User: How does a nanobody grip a site that mixes greasy side chains, which favor burial, with charged groups and backbone atoms that need polar partners? The target is a nuclear transport factor 2 family protein from Azospirillum.

Target sequence: MTLPSPVLAYIDADGRNDGVALIDAFAPDAAVKDEGRTHVGQKAIGAWWRAAKAKYQHVIEPLESTEDGRTTRVLVNVTGQFPGTPARMVFAFRVEDSRIAGLEITP

Starting nanobody: QVQLVESGGALVQPGGSLRLSCAASGFTVGRYSMRWYRQAPGKEREWVAGIRGYSGTTKYEDSVKGRFTISRDDARNTVYLQMNSLKPEDTAVYYCAKESFSFSHGFQVYWGQGTQVTVSS

Backbone model:
Amino acid sequence: MTLPSPVLAYIDADGRNDGVALIDAFAPDAAVKDEGRTHVGQKAIGAWWRAAKAKYQHVIEPLESTEDGRTTRVLVNVTGQFPGTPARMVFAFRVEDSRIAGLEITP
Amino acid sequence: QVQLVESGGALVQPGGSLRLSCAASGFTVGRYSMRWYRQAPGKEREWVAGIRGYSGTTKYEDSVKGRFTISRDDARNTVYLQMNSLKPEDTAVYYCAKESFSFSHGFQVYWGQGTQVTVSS
């Protein structure tokens, strides 16, 4: 599985619980859309990520990826402190200028 | 909007068979864990069978193993429960359930309205 550099940076930072590195993978005005909620900018994205980690202590495992234009869709196995774990989700990363410009997370 | 509509419940004699259907809209059944539950009068709702999203791995409660089969038809966006060798103990309202997780909304279960299965002579 070959992934763009900022997508790899996201996955690696998430696995190490490194919020600084995680935020750095995003463009300054990037957005994360998570089931109808949108977090715009590095500050909001960091807050979203830290809250999710604190609540679920989740671990992500990339399983497969596909490319569609500038979007890399990664099928992710998510294990954490929630009923029905693990969950399978799709992380759709839009990459611009070697940074994540957008991330949409869907089932 | 997420909707689950169960059908196929009926009155049947012991030893008979029924196939329940759960038609889904607002989401793709193959991406989620889908489950059947049942609730007999005066009892708690209990899990019966499940099919995992993506892999399609199935699991069954012990008392129905070998008699019930869960399946799904991705083209019709429908989950089925084939019930064979029915016993009076299987009498219940049967519910289809979608289980999902998101970081923003947490773990959620969406229920259908249920379909009545009655097994009696």
């Amino acid at each position: 599985m070959t992934l763009p550099s900022p997508v790899l940076a996201y996955i690696d930072a998430d696995g190490r619980n490194d919020g600084v590195a995680l935020i750095d993978a995003f463009a300054p005005d990037a957005a994360v859309k998570d089931e109808g909620r949108t977090h715009v900018g590095q500050k909001a994205i960091g807050a979203w990520w830290r809250a999710a980690k604190a609540k679920y202590q989740h671990v992500i495992e990339p399983l497969e990826s596909t490319e569609d234009g500038r979007t890399t869709r990664v099928l992710v196995n998510v294990t954490g402190q929630f009923p029905g774990t693990p969950a399978r989700m799709v992380f759709a990363f839009r990459v611009e200028d070697s940074r994540i410009a957008g991330l949409e997370i869907t089932p | 909007q997420v909707q689950l509509v169960e059908s196929g419940g009926a009155l049947v004699q012991p030893g008979g068979s029924l196939r329940l259907s759960c038609a889904a809209s607002g989401f793709t059944v193959g991406r989620y864990s889908m489950r059947w539950y049942r609730q007999a009068p005066g009892k708690e709702r209990e899990w019966v069978a499940g099919i995992r999203g993506y892999s399609g791995t199935t699991k069954y409660e012990d008392s129905v193993k070998g008699r019930f089969t869960i399946s799904r038809d991705d083209a019709r966006n429908t989950v089925y429960l084939q019930m064979n060798s029915l016993k009076p103990e299987d009498t219940a309202v049967y519910y289809c359930a979608k289980e999902s997780f998101s970081f923003s909304h947490g773990f959620q279960v969406y229920w259908g309205q249920g379909t009545q299965v009655t097994v009696s002579s």

Expert: It starts out relying largely on CDR3. F101 and F103 lie against hydrophobic target residues, while S104 and H105 hydrogen-bond to target D34 and E35. All structures and binding changes here are computed predictions, not observations. Numbering is sequential along each chain, and residues are the binder's unless marked as the target's. Each variant is built on, and compared with, the best design so far, called the template.

User: Is the predicted effect of Y54→S + F101→L + F107→D on affinity positive, negative, or null?

Expert: Strongly negative. In the template, Y54 rests on target L75 and R88, F101 on target Y56, F82, A87 and M89, and F107 on target P83 and G84. The variant cannot be placed reliably. Losing three aromatic rings probably removes much buried surface, but no single change can be blamed.

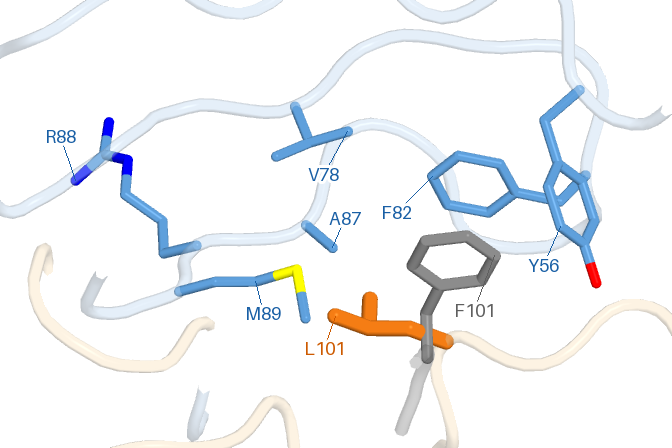
F101→L overlaid on the template's pose near target Y56, F82 and M89, with the old side chain gray, the new one orange and target residues blue. Throughout, dashed lines are the polar contacts of just the one model drawn; a bond that most other predictions lack is treated as absent in the text.

User: Is the R31→M variant expected to be worse at binding than the template?

Expert: No, about equivalent, so the template stays. R31 in CDR1 hydrogen-bonds to the backbone of target P107, which methionine only grazes. That bond seems to contribute little.

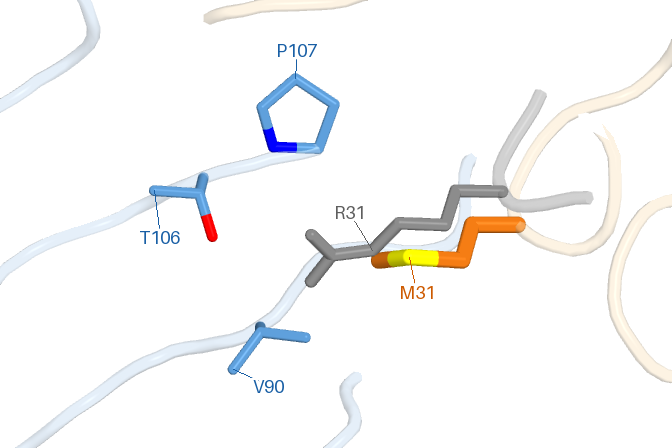
R31→M beside target V90, T106 and P107.

User: Is the S104→P variant predicted to bind more strongly?

Expert: No, far more weakly. S104 hydrogen-bonds with the side chain and backbone of target D34 and leans on target R37. The variant's position is uncertain, but proline has neither a hydroxyl nor a backbone NH, so it probably cannot sustain that network.

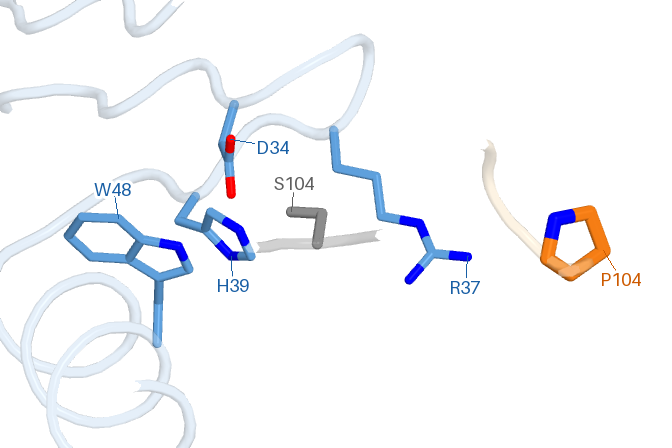
S104→P overlaid on the template's pose near target D34 and R37.

User: In the model, does Y32→I + S104→K tighten or loosen the complex?

Expert: It loosens it greatly, leaving no dependable binding geometry. CDR1 gives up the ring that lies on target P107. Lysine might seem to suit target D34, but it is much longer than serine and would bring positive charge near target R37. Either change could contribute.

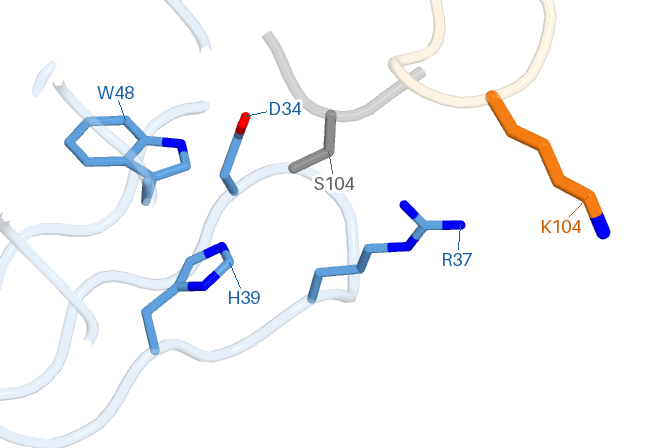
S104→K overlaid on the template's pose near target D34, R37 and H39.

User: What is the computed effect of Y32→V + F101→R + G106→P on affinity?

Expert: Negative. Y32's ring is removed from beside target P107, a charge replaces F101 in a hydrophobic patch, and proline constrains CDR3 where G106 skims target Y56. Each is a plausible cost, though the new contacts are too uncertain to separate them.

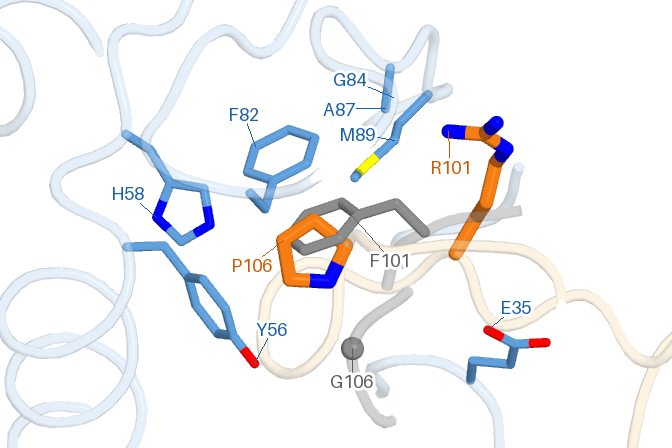
F101→R + G106→P with target Y56, F82 and M89.

User: Is the F101→Y variant predicted to be worse at binding?

Expert: Yes, it is worse. Tyrosine adds only a hydroxyl to the ring lying among target Y56, F82, A87 and M89. No trustworthy arrangement emerges, but the patch may lack room or a hydrogen-bond partner for that group.

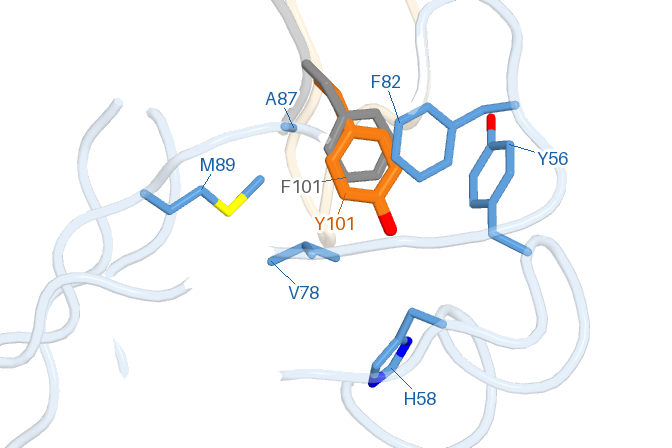
F101→Y among target Y56, F82, A87 and M89.

User: Should R52→K + H105→G + F107→Y bind more strongly, according to the model?

Expert: No, it appears comparable and is not kept. R52 in CDR2 sits near the like charge of target R88, whereas lysine just brushes target P86. Glycine drops H105's contacts with target E35, and Y107 still meets target P83. Either these contacts matter little, or gains and losses cancel.

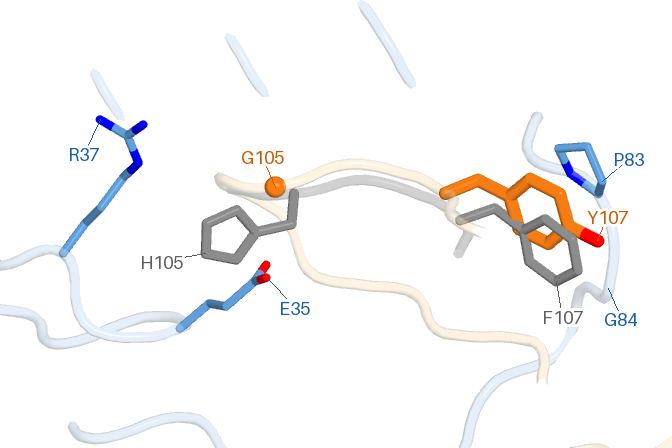
H105→G + F107→Y with target E35, R37, P83 and G84.

User: Does G106→Q tighten or loosen the modelled complex?

Expert: It loosens it. G106 has only glancing contact with target Y56, and the variant's placement is unresolved, so contacts do not explain this. Glycine may allow a loop shape or close approach that larger residues hinder.

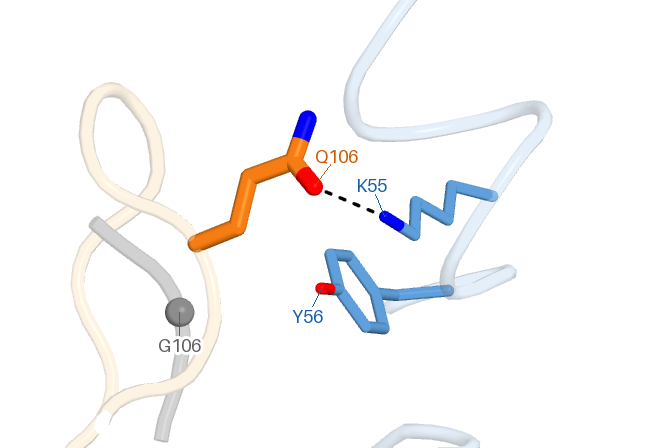
G106→Q beside target K55 and Y56.

User: Is Y32→W + F101→M + S104→A positive, negative, or null for predicted affinity?

Expert: Very negative, with no reliable fit to inspect. Alanine lacks serine's hydroxyl for target D34, methionine replaces a flat ring with a flexible chain in the hydrophobic patch, and tryptophan adds bulk near target P107. Their shares of the loss are unknown.

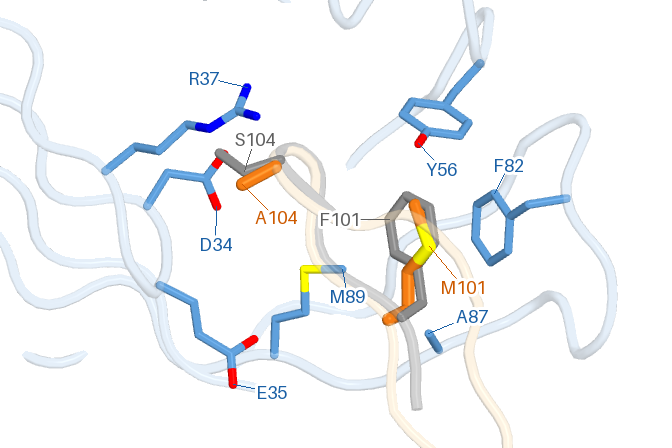
F101→M + S104→A with target D34, R37, Y56 and F82.

User: Is the S33→L + G53→S variant computed to bind worse than the template?

Expert: No, it is better, and it becomes the template. Neither original residue touches the target steadily. Now L33 in CDR1 lightly meets target G84, and S53 in CDR2 just reaches target R88. R52 also gains a hydrogen bond to the backbone of target G84, while F107 loses its contact there. Such light new touches suggest the benefit may come partly from repositioning neighbors.

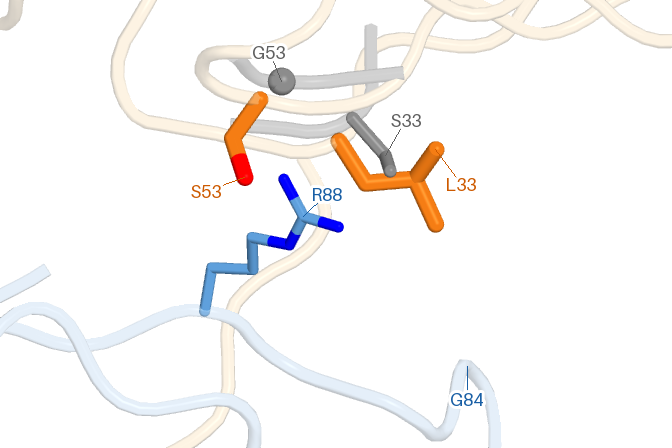
S33→L + G53→S beside target G84 and R88.

User: Is the Y32→W variant predicted to bind more strongly?

Expert: No, more weakly. Both rings lie against target P107, but R52 loses its hydrogen bond to target G84. The larger ring may shift the binder enough to disturb a contact elsewhere.

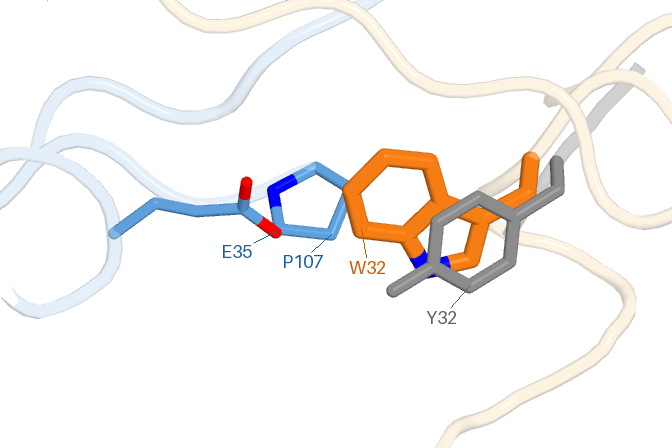
Y32→W with target E35 and P107.

User: In the model, does Y54→Q + F103→T + S104→D tighten or loosen the complex?

Expert: It loosens it severely. In the template, Y54 contacts target L75, R88 and P107, and F103 nestles among target W48, A52, H58, V78, F91 and I105. The new contacts are uncertain, but threonine probably underfills that pocket, and aspartate would face the like charge of target D34.

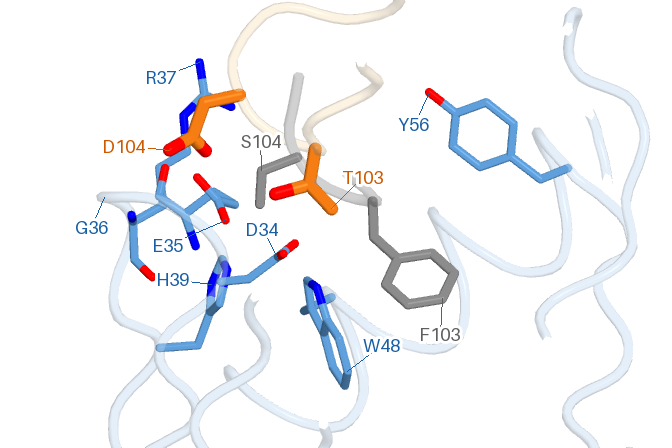
F103→T + S104→D overlaid on the template's pose near target D34, R37 and W48.

User: What effect is F107→V expected to have on affinity?

Expert: Essentially none, so F107 stays. Phenylalanine rests on target P83, and valine reaches both target F82 and P83. A smaller hydrophobic side chain apparently serves this part of CDR3 equally well.

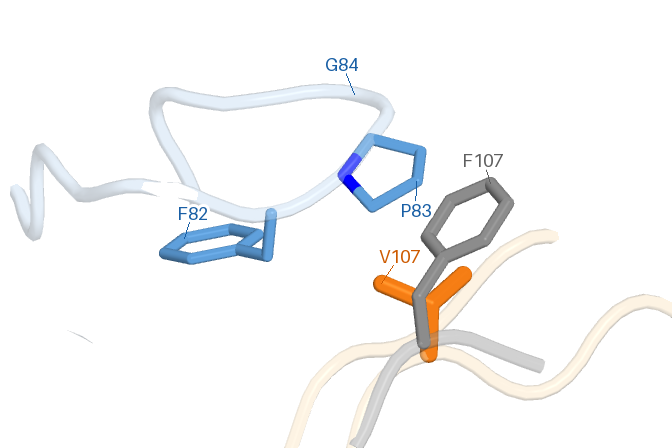
F107→V beside target F82, P83 and G84.

User: Is the R52→W variant a worse binder in the prediction?

Expert: No, it is far better, and W52 joins the template. Arginine hydrogen-bonds to the backbone of target G84 and P86. Tryptophan keeps the first bond and lays its ring against the proline, although H105 loses contact with target R37. Aromatic rings pair well with proline, which may explain the gain, and removing positive charge near target R88 may also help.

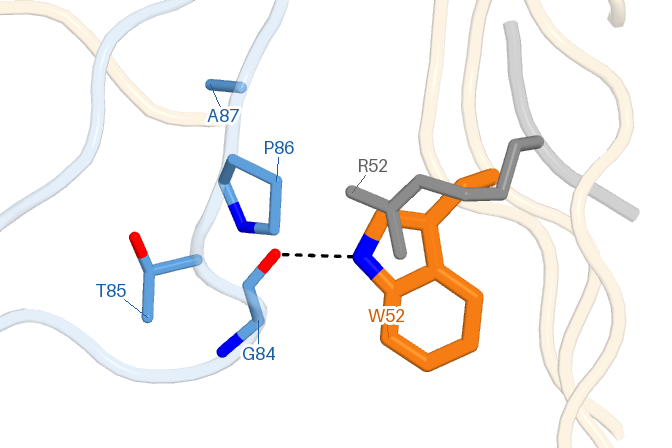
R52→W alongside target G84, T85, P86 and A87.

User: Is F101→W + F103→R + S104→Y expected to strengthen binding?

Expert: No, binding appears much weaker, and the model settles on no clear arrangement. Larger rings replace F101 by target F82 and S104 by target D34, while arginine brings charge to F103's pocket. Crowding and the cost of burying a charge are both likely.

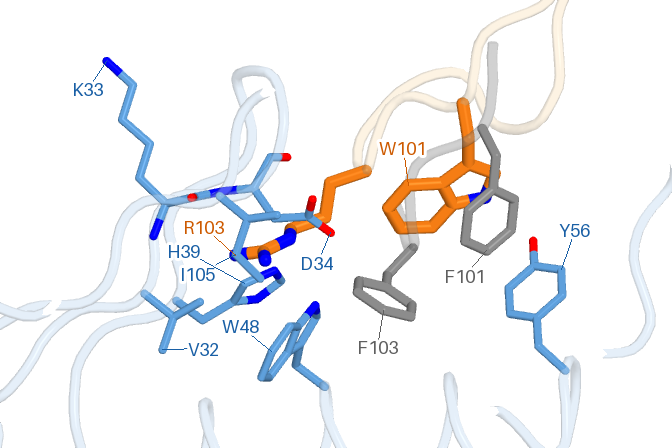
F101→W + F103→R overlaid on the template's pose near target D34, W48, Y56 and I105.

User: Does G106→T tighten or loosen the computed complex?

Expert: It loosens it. Glycine grazes target Y56, and threonine grazes target K55 as well, which does not explain a loss. As with glutamine, the loop may need glycine's small size or backbone freedom.

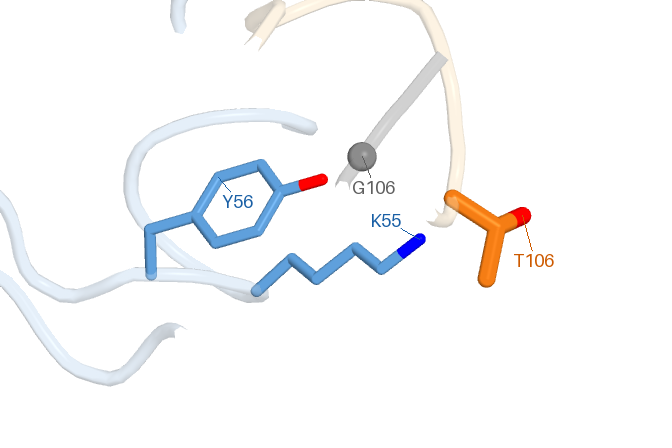
G106→T beside target K55 and Y56.

User: Is the predicted effect of S55→T + T57→D + F107→Y positive, negative, or null?

Expert: Positive, and all three changes enter the template. In CDR2, S55 only skims target R88 and T57 has no stable contact. Now T55 hydrogen-bonds to that arginine and D57 forms a salt bridge with it. Y107 rests on target P83 as phenylalanine does. The new polar pairings are the likeliest cause, though no variant isolates them.

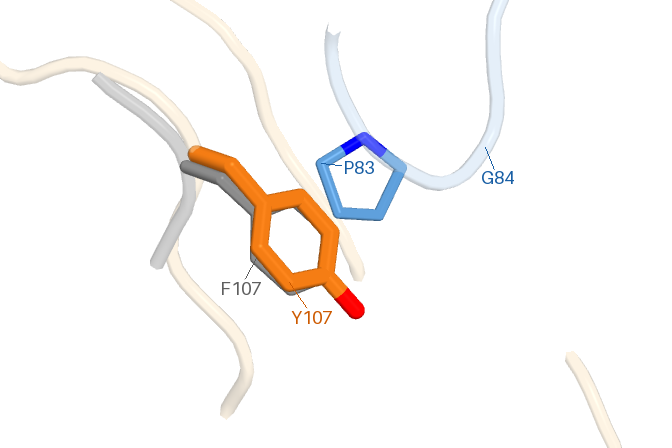
F107→Y beside target P83 and G84.

User: Is the S53→A + S104→R variant modelled as binding worse than the template?

Expert: Yes, far worse. A53 keeps the backbone hydrogen bond to target R88 and adds packing there. R104 retains a backbone bond to target D34 and gains one to the backbone of target E35, but it loses serine's other bonds and puts its charge near target R37. W52's bond to target G84 and H105's contacts with target E35 also disappear. Arginine seems the likelier cause, given the other losses involving position 104.

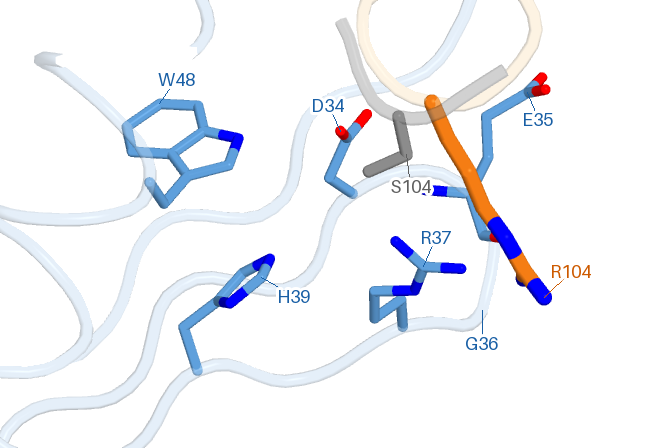
S104→R with target D34, E35 and R37.

User: Which design comes out best overall?

Expert: The one carrying S33→L + R52→W + G53→S + S55→T + T57→D + F107→Y. It is predicted to bind far better than the start, with a confidently modelled interface.

Its sequence: QVQLVESGGALVQPGGSLRLSCAASGFTVGRYLMRWYRQAPGKEREWVAGIWSYTGDTKYEDSVKGRFTISRDDARNTVYLQMNSLKPEDTAVYYCAKESFSFSHGYQVYWGQGTQVTVSS

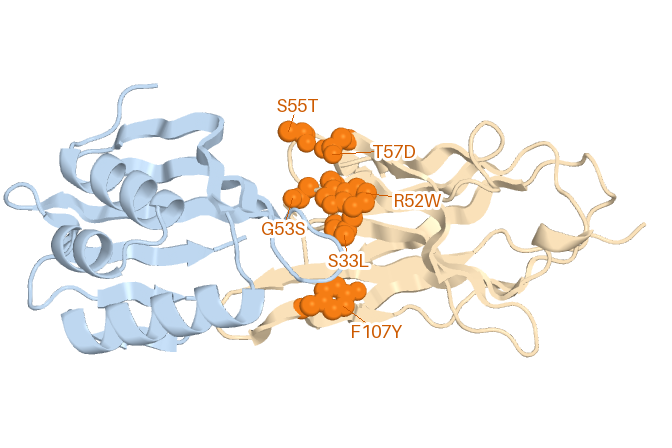
The whole final complex, with the target pale blue, the binder pale orange and side chains that differ from the start as orange spheres.

User: What does this target want from a binder?

Expert: The predictions favor keeping the core of CDR3: phenylalanines at 101 and 103 for the hydrophobic surfaces, a small hydrogen-bonding serine at 104 for target D34, and glycine at 106. The case for F103 rests on its contacts and on combined changes, as does that for Y54.

The gains come around that core. The predictions favor tryptophan at 52 against target P86, the L33 and S53 pair, and probably polar T55 and acidic D57 facing target R88. Positions 31 and 107 look more tolerant, accepting methionine and valine respectively.

They argue against enlarging Y32, adding polarity or charge at 101 or 103, replacing S104, or giving position 106 a bulky side chain.